The target was the DNA-binding transcriptional regulator BolA from Alphaproteobacteria.

Target sequence: MTKSERKNRIEQVIIKFLSPQYISIIDESALHEGHNSAPKGGESHFKIIIKSHQFSGKTRIERERMVQNLLAEEFKSGLHALTMSLDTP

Starting minibinder sequence: GLNENEYDVEVYVRKDGDVYLVDALMESSKGKQMSFFIAKVPYREDIESIARDKIRELLPGSNATIRFIEE

Structure prediction before any mutation:
């Protein structure tokens, strides 16, 4: 019944703006909540794997910044950490 | 030692108005590459400690060689 709303929003934004050939979004919040220093609540830590032709001609840091900018609202509303693997197909 | 989980981390620092934007690229000793956003930091003097804290959170128990790159 309860759905991962942040995961779905991230997926929708990435699909809309990057038209990826491959996308994988993994909620890793449990790996960090099991330790005393983890932020409270779910959906705080994600790992994203994206393969998109829109990354062609861009450096790794430019690719990271593209995705960070697309997800700026999530960072304001509880996304604490996002690790990324960003490649061309 | 603890050399099995060694990482090279490049921390990029760029000024954006009144804050610094801090991002990172990492590569493990086994060749895994990832990137992540660290923080918006208002004071340059705080960047190193904030970045090291974030890297420790994301790579717990690992050895990270960290270089700072100003743009």
């Amino acid at each position: 019944m309860t759905k991962s709303e942040r995961k779905n929003r991230i997926e929708q934004v990435i699909i809309k703006f990057l038209s990826p050939q491959y996308i994988s979004i993994i909620d890793e919040s449990a790996l960090h909540e099991g330790h005393n220093s983890a932020p409270k609540g779910g959906e705080s830590h994600f790992k994203i794997i994206i393969k998109s032709h829109q990354f062609s001609g861009k450096t790794r840091i430019e690719r990271e910044r593209m995705v960070q900018n697309l997800l700026a609202e999530e960072f304001k509303s509880g996304l604490h950490a996002l690790t990324m693997s960003l490649d061309t197909p | 030692g603890l050399n099995e989980n060694e990482y090279d981390v490049e921390v990029y620092v760029r000024k954006d108005g009144d804050v610094y934007l801090v991002d990172a690229l990492m590569e493990s000793s086994k060749g895994k590459q990832m990137s992540f956003f660290i923080a918006k930091v208002p004071y340059r003097e705080d960047i190193e400690s904030i970045a090291r804290d974030k890297i420790r959170e994301l790579l717990p128990g690992s050895n990270a060689t960290i270089r700072f790159i100003e743009e």

All structures and changes in binding described here were computed rather than measured.

The first trial combined L25M and E57Y, which were predicted to compromise affinity severely. In the starting design, binder Leu25 had rested against target Arg60 and Ile61, while binder Glu57 had hydrogen-bonded to target His45 and His80. The variant could not be placed reliably on BolA, so the cause remained unclear, and the starting design stayed as the baseline.

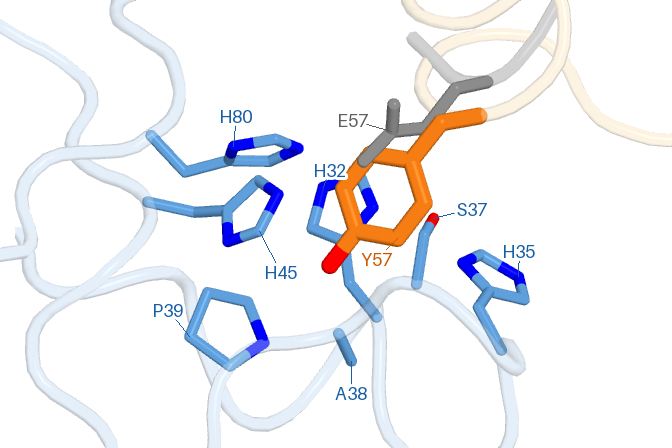
E57Y is shown near target His45 and His80, with the old side chain in gray, the new one in orange and target residues in blue. Dashes in these pictures mark polar contacts in a single prediction; only those that persist from model to model count as bonds in the text.

R14M with L21Q amounted to a predicted upgrade to binding. On the binder's first strand, Arg14 had lain against the similarly charged target Arg65. Methionine kept that contact without the charge, which plausibly relieved repulsion. Binder Gln21 only grazed target Arg65 and Gln68, where leucine had made no stable contact. Both substitutions entered the baseline.

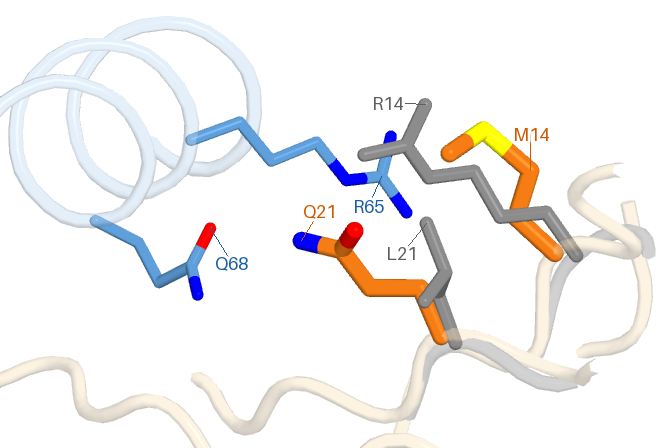
R14M and L21Q are shown with target Arg65 and Gln68.

The computed affinity of the D23Y and Q33W variant sank far below the baseline. Binder Asp23 had formed a salt bridge with target Arg65, and binder Gln33 had lain against target Arg60. No dependable bound arrangement emerged, perhaps because the aromatic rings added bulk while removing a favorable charge.

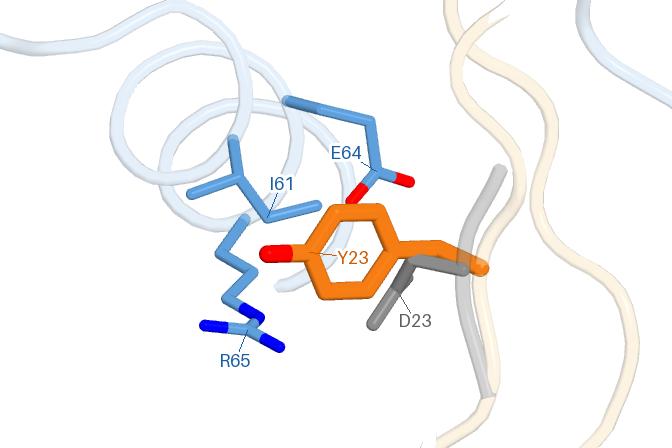
D23Y is shown near target Ile61, Glu64 and Arg65, with the variant laid onto the earlier design's pose.

Following Q21T and E57H, the binder was expected to bind far less tightly. Binder Thr21 made no lasting contact. On the binder's helix, His57 kept a hydrogen bond to target His45 but exchanged target His80 for His32. A carboxylate may suit this cluster of histidines better than another imidazole does.

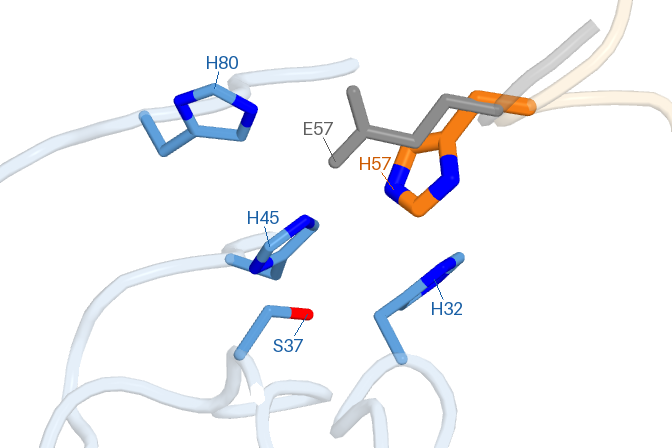
E57H is shown among target His32, His45 and His80.

The M14R and F37P substitutions sharply reduced predicted affinity and left the binder's placement uncertain. Binder Phe37 had contacted target Gln68 and Phe75, and its backbone had hydrogen-bonded to target Glu64. Proline lacks an amide hydrogen and fits poorly in strands, while the restored arginine may have renewed repulsion with target Arg65.

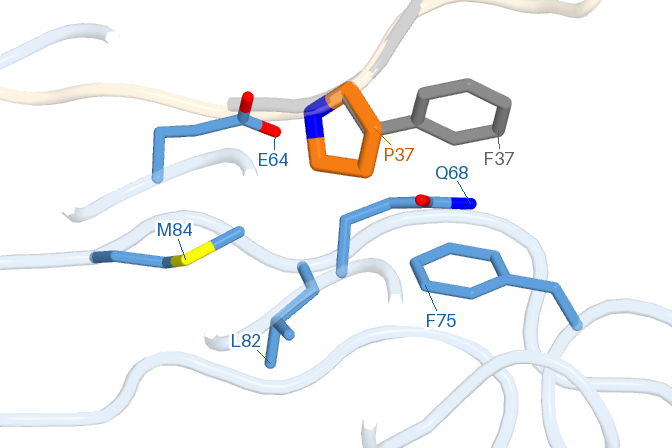
F37P is shown near target Glu64, Gln68 and Phe75, with the variant laid onto the earlier design's pose.

K32E with M34L, both on the binder's third strand, represented an upgrade in modelled binding. Binder Lys32 had sat close to target Lys47, and glutamate turned this pairing of like charges into a salt bridge. Binder Leu34 retained methionine's contacts with target Lys47 and Ser85 and its backbone hydrogen bond to Arg60, but no longer reached Thr83 or Met84. Either the charge reversal or the shorter side chain could have helped, and both were carried forward.

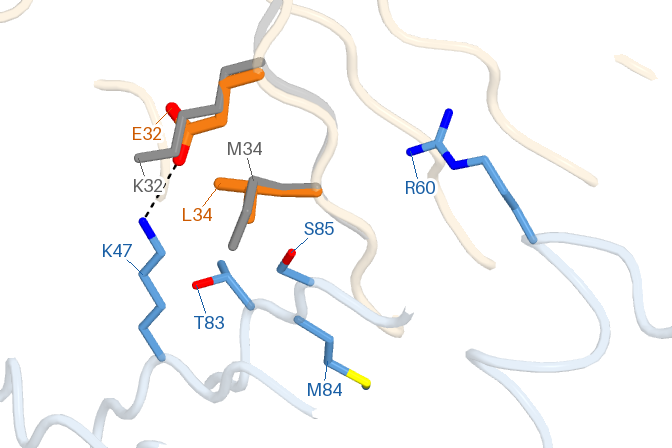
M34L and K32E are shown with target Lys47, Arg60, Thr83 and Ser85.

The predicted affinity of the E32D and L58F variant fell below the baseline. Binder Asp32 lost the salt bridge to target Lys47, presumably because aspartate has a shorter reach than glutamate. Binder Phe58 touched target Thr83 as well as Ala81, which leucine had already contacted, but the wider contact brought no net benefit.

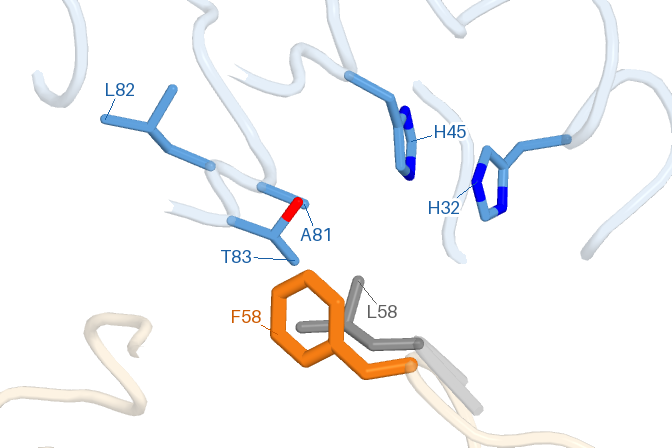
L58F is shown beside target Ala81, Leu82 and Thr83.

After G1K and E71W, the binder was predicted to hold the target much less tightly. Binder position 1 made no persistent contact as either glycine or lysine. At the other terminus, Glu71 had formed a salt bridge with target Arg65, whereas tryptophan found no stable partner. Loss of that pairing seemed the likelier cause, although it was not tested alone.

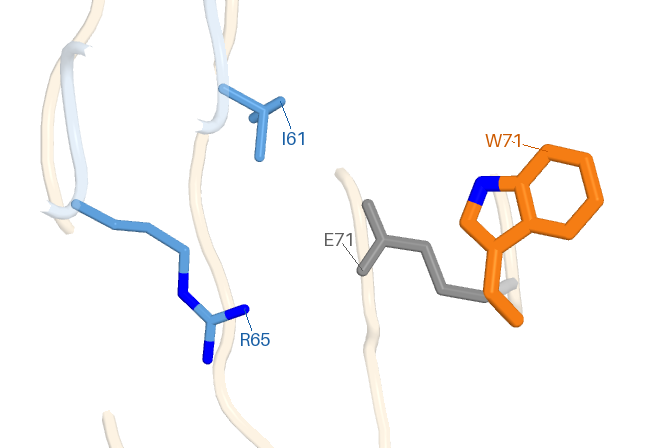
E71W is shown near target Ile61 and Arg65.

Y12F and S35M together greatly compromised computed affinity. Binder Phe12 met target Ile61 as tyrosine had. Binder Met35 preserved serine's backbone hydrogen bond with target Met84 and spread beyond Glu64 to Arg60, Ser85 and Leu86. However, binder Met26 and Gln33 lost their contacts with target Arg60, suggesting that the longer side chain disturbed its surroundings.

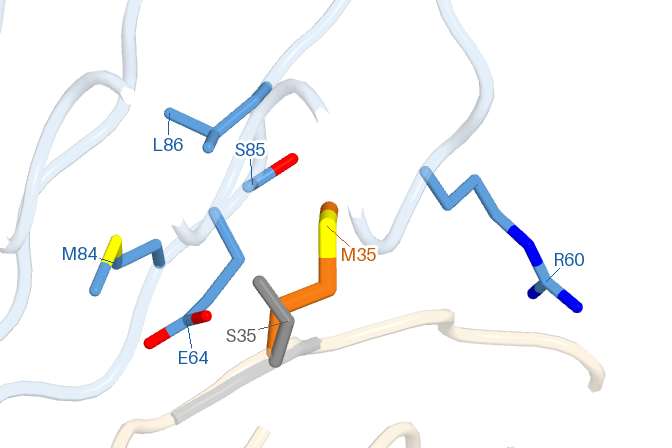
S35M is shown among target Arg60, Glu64, Met84 and Leu86.

Q33E with F37A was a predicted downgrade to binding. Binder Glu33 stayed against target Arg60. Binder Ala37 still touched target Gln68 and Phe75, but its backbone bonded to target Leu82 instead of Glu64. A methyl group buries much less surface than a phenyl ring, which may have contributed to the decline.

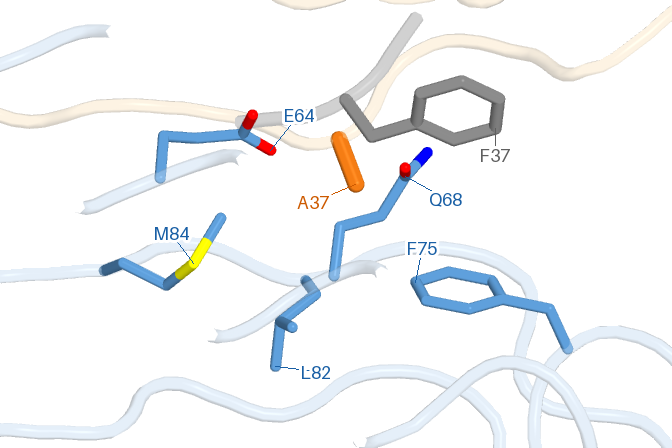
F37A is shown with target Glu64, Gln68, Phe75 and Leu82.

When M14R and F37P were tried again on the current baseline, modelled affinity dropped far below it. Once more there was no reliable placement in which to trace the former contacts of binder Met14 and Phe37. The intervening changes at binder positions 32 and 34 evidently did not rescue this pair.

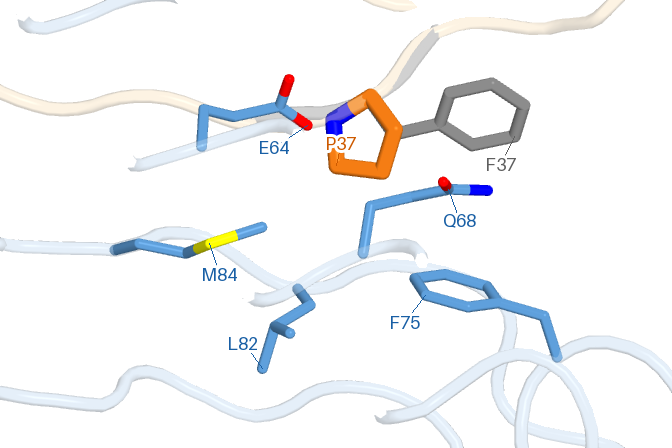
F37P is shown near target Glu64, Gln68 and Phe75, with the variant superimposed on the earlier design's pose.

Following Q33E and L58Y, binding was expected to be much weaker. Binder Glu33 again kept its contact with target Arg60. Binder Tyr58 reached beyond target Ala81 to Thr83 and hydrogen-bonded to the backbone of Leu82, but neighboring binder Glu57 lost its bond to target His45 and its packing against His80. The larger ring may have gained its contacts at the expense of more valuable ones.

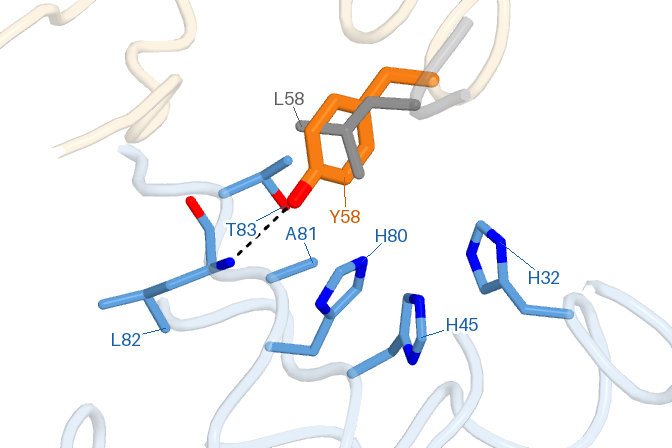
L58Y is shown with target His45, His80, Ala81, Leu82 and Thr83.

The Y12L and L34W substitutions lowered predicted affinity. Binder Leu12 remained against target Ile61, and binder Trp34 added contacts with target Ile49, Thr83 and Met84. Meanwhile, the salt bridge from binder Glu32 disappeared, and binder Met14 and Leu25 parted from target Arg65 and Ile61, respectively. Accommodating the indole may have shifted the binder against the target's helix.

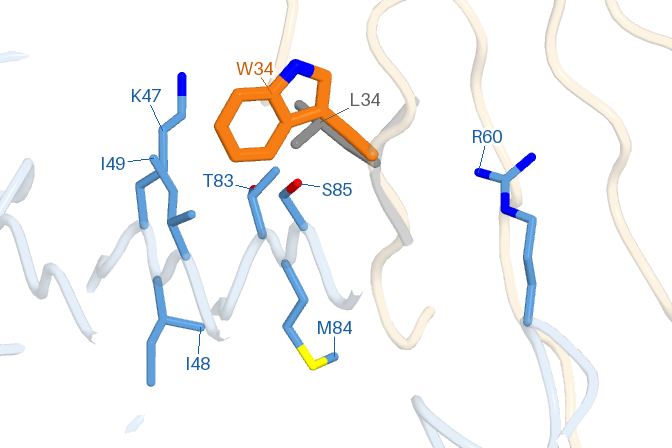
L34W is shown against target Lys47, Ile49, Thr83, Met84 and Ser85.

Q33D with S35F amounted to a large downgrade in computed binding, and no convincing complex was obtained. Binder Gln33 had contacted target Arg60, while binder Ser35 had lain against target Glu64 and paired with the backbone of Met84. As with methionine earlier, there may have been too little room for a large side chain at position 35.

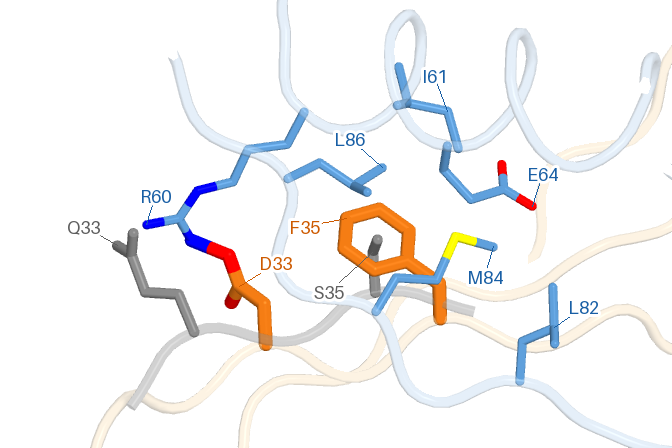
S35F and Q33D are shown near target Arg60, Glu64 and Met84.

The predicted affinity of the F36Y and E57R variant fell far short of the baseline. Binder Tyr36 touched target Ala81 in place of Thr83. Binder Arg57 kept none of glutamate's contacts with target His45 and His80, and binder Lys54 lost its bond to the target His80 backbone. This again suggested a preference for an acidic residue beside the histidines.

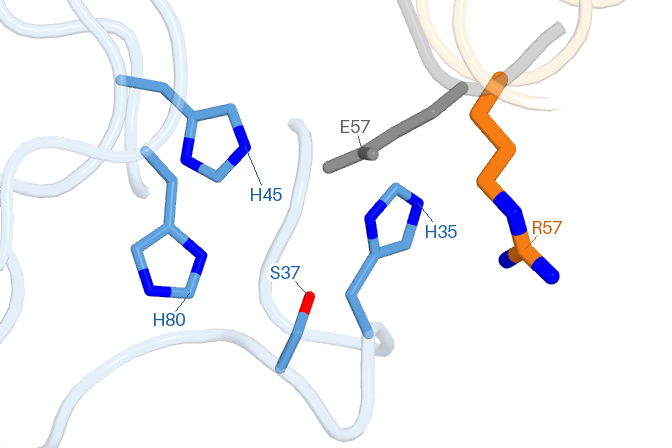
E57R is shown near target His35, His45 and His80.

With S35D and F37Y, the binder was modelled as binding far less tightly, and its position on BolA was unresolved. Binder Ser35 had lain against target Glu64, so aspartate there may have been repelled. The hydroxyl added at binder position 37 could also have fitted poorly beside target Gln68 and Phe75.

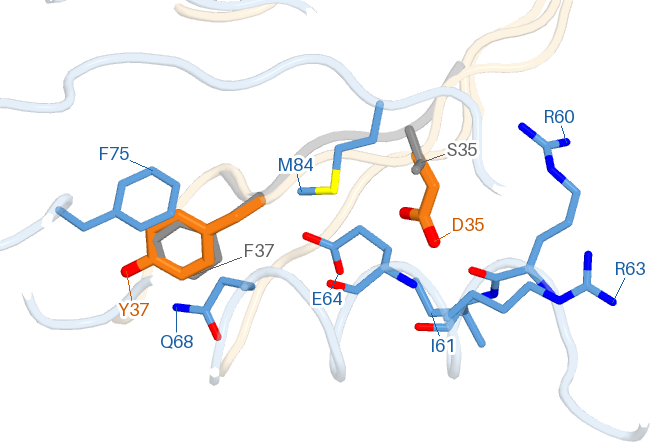
S35D and F37Y are shown near target Glu64, Gln68 and Phe75, with the variant laid onto the earlier design's pose.

Y12H and L34S boosted predicted affinity, and both joined the baseline. Binder His12 kept the contact with target Ile61. Binder Ser34 retained the backbone hydrogen bond to target Arg60 but gave up leucine's packing against Lys47 and Ser85. Binder Glu32 also lost its salt bridge, and binder Leu58 its contact with target Ala81. These contacts did not explain the gain, although a small residue at position 34 may have let the strand settle more easily.

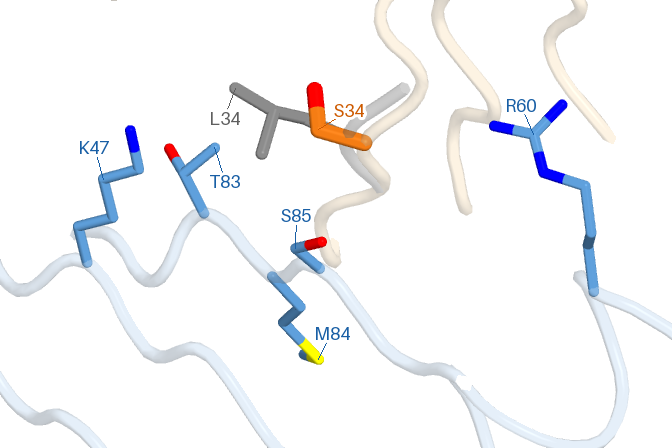
L34S is shown with target Lys47, Arg60 and Ser85.

D23Y with E57H was a substantial downgrade to predicted binding. Binder Tyr23 lay against target Ile61, Glu64 and Arg65 but could not reproduce aspartate's salt bridge, and the bridge from binder Glu71 to target Arg65 also vanished. Binder His57 kept the bond to target His45 but left His80 for His32 and His35. The added aromatic packing apparently failed to replace the acidic side chains' interactions.

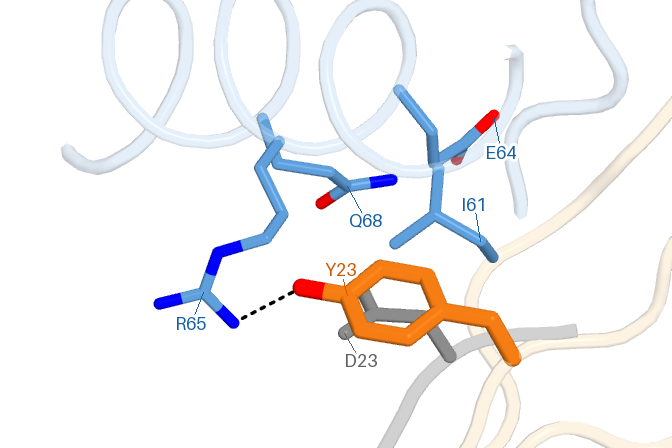
D23Y is shown with target Ile61, Glu64, Arg65 and Gln68.

The best design overall carried Y12H, R14M, L21Q, K32E and M34S, the last reached by way of leucine. It was predicted to bind far better than the starting design, and its interface was modelled with confidence.

Final sequence: GLNENEYDVEVHVMKDGDVYQVDALMESSKGEQSSFFIAKVPYREDIESIARDKIRELLPGSNATIRFIEE

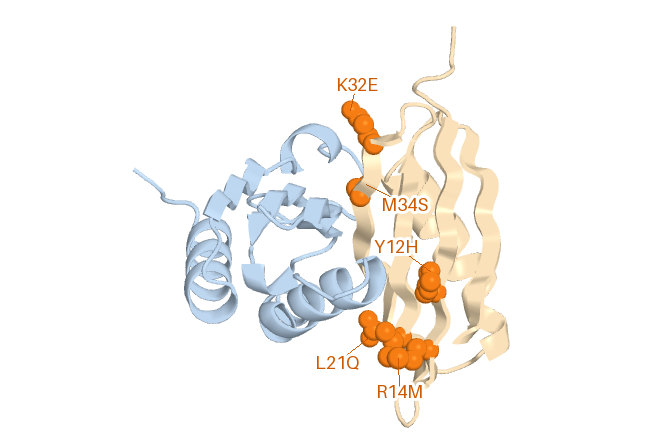
The final complex is shown with the target in pale blue, the binder in pale orange and the side chains that differ from the start as orange spheres.

Because substitutions were always made in pairs, the preferences of individual positions remained inferences. The predictions favored a binder whose third strand made backbone hydrogen bonds with target Arg60, Glu64 and Met84, carrying small side chains at positions 34 and 35 and a phenylalanine at 37 against target Gln68 and Phe75. Binder His12 and Leu25 covered target Ile61, and binder Gln33 lay against target Arg60. Around target Arg65, the favored binder residues were the acidic Asp23 and Glu71 and the uncharged Met14, while target His45 and His80 were best matched by binder Glu57. Glutamate was also favored at binder position 32, although its salt bridge to target Lys47 did not persist in the final design.

The predictions argued against arginine at binder position 14, replacement of the acids at 23, 57 or 71, aromatic bulk at 34 or 58, a large or acidic residue at 35, and proline at 37. Overall, they favored complementary charges and an uncrowded strand over larger side chains that simply touched more of BolA.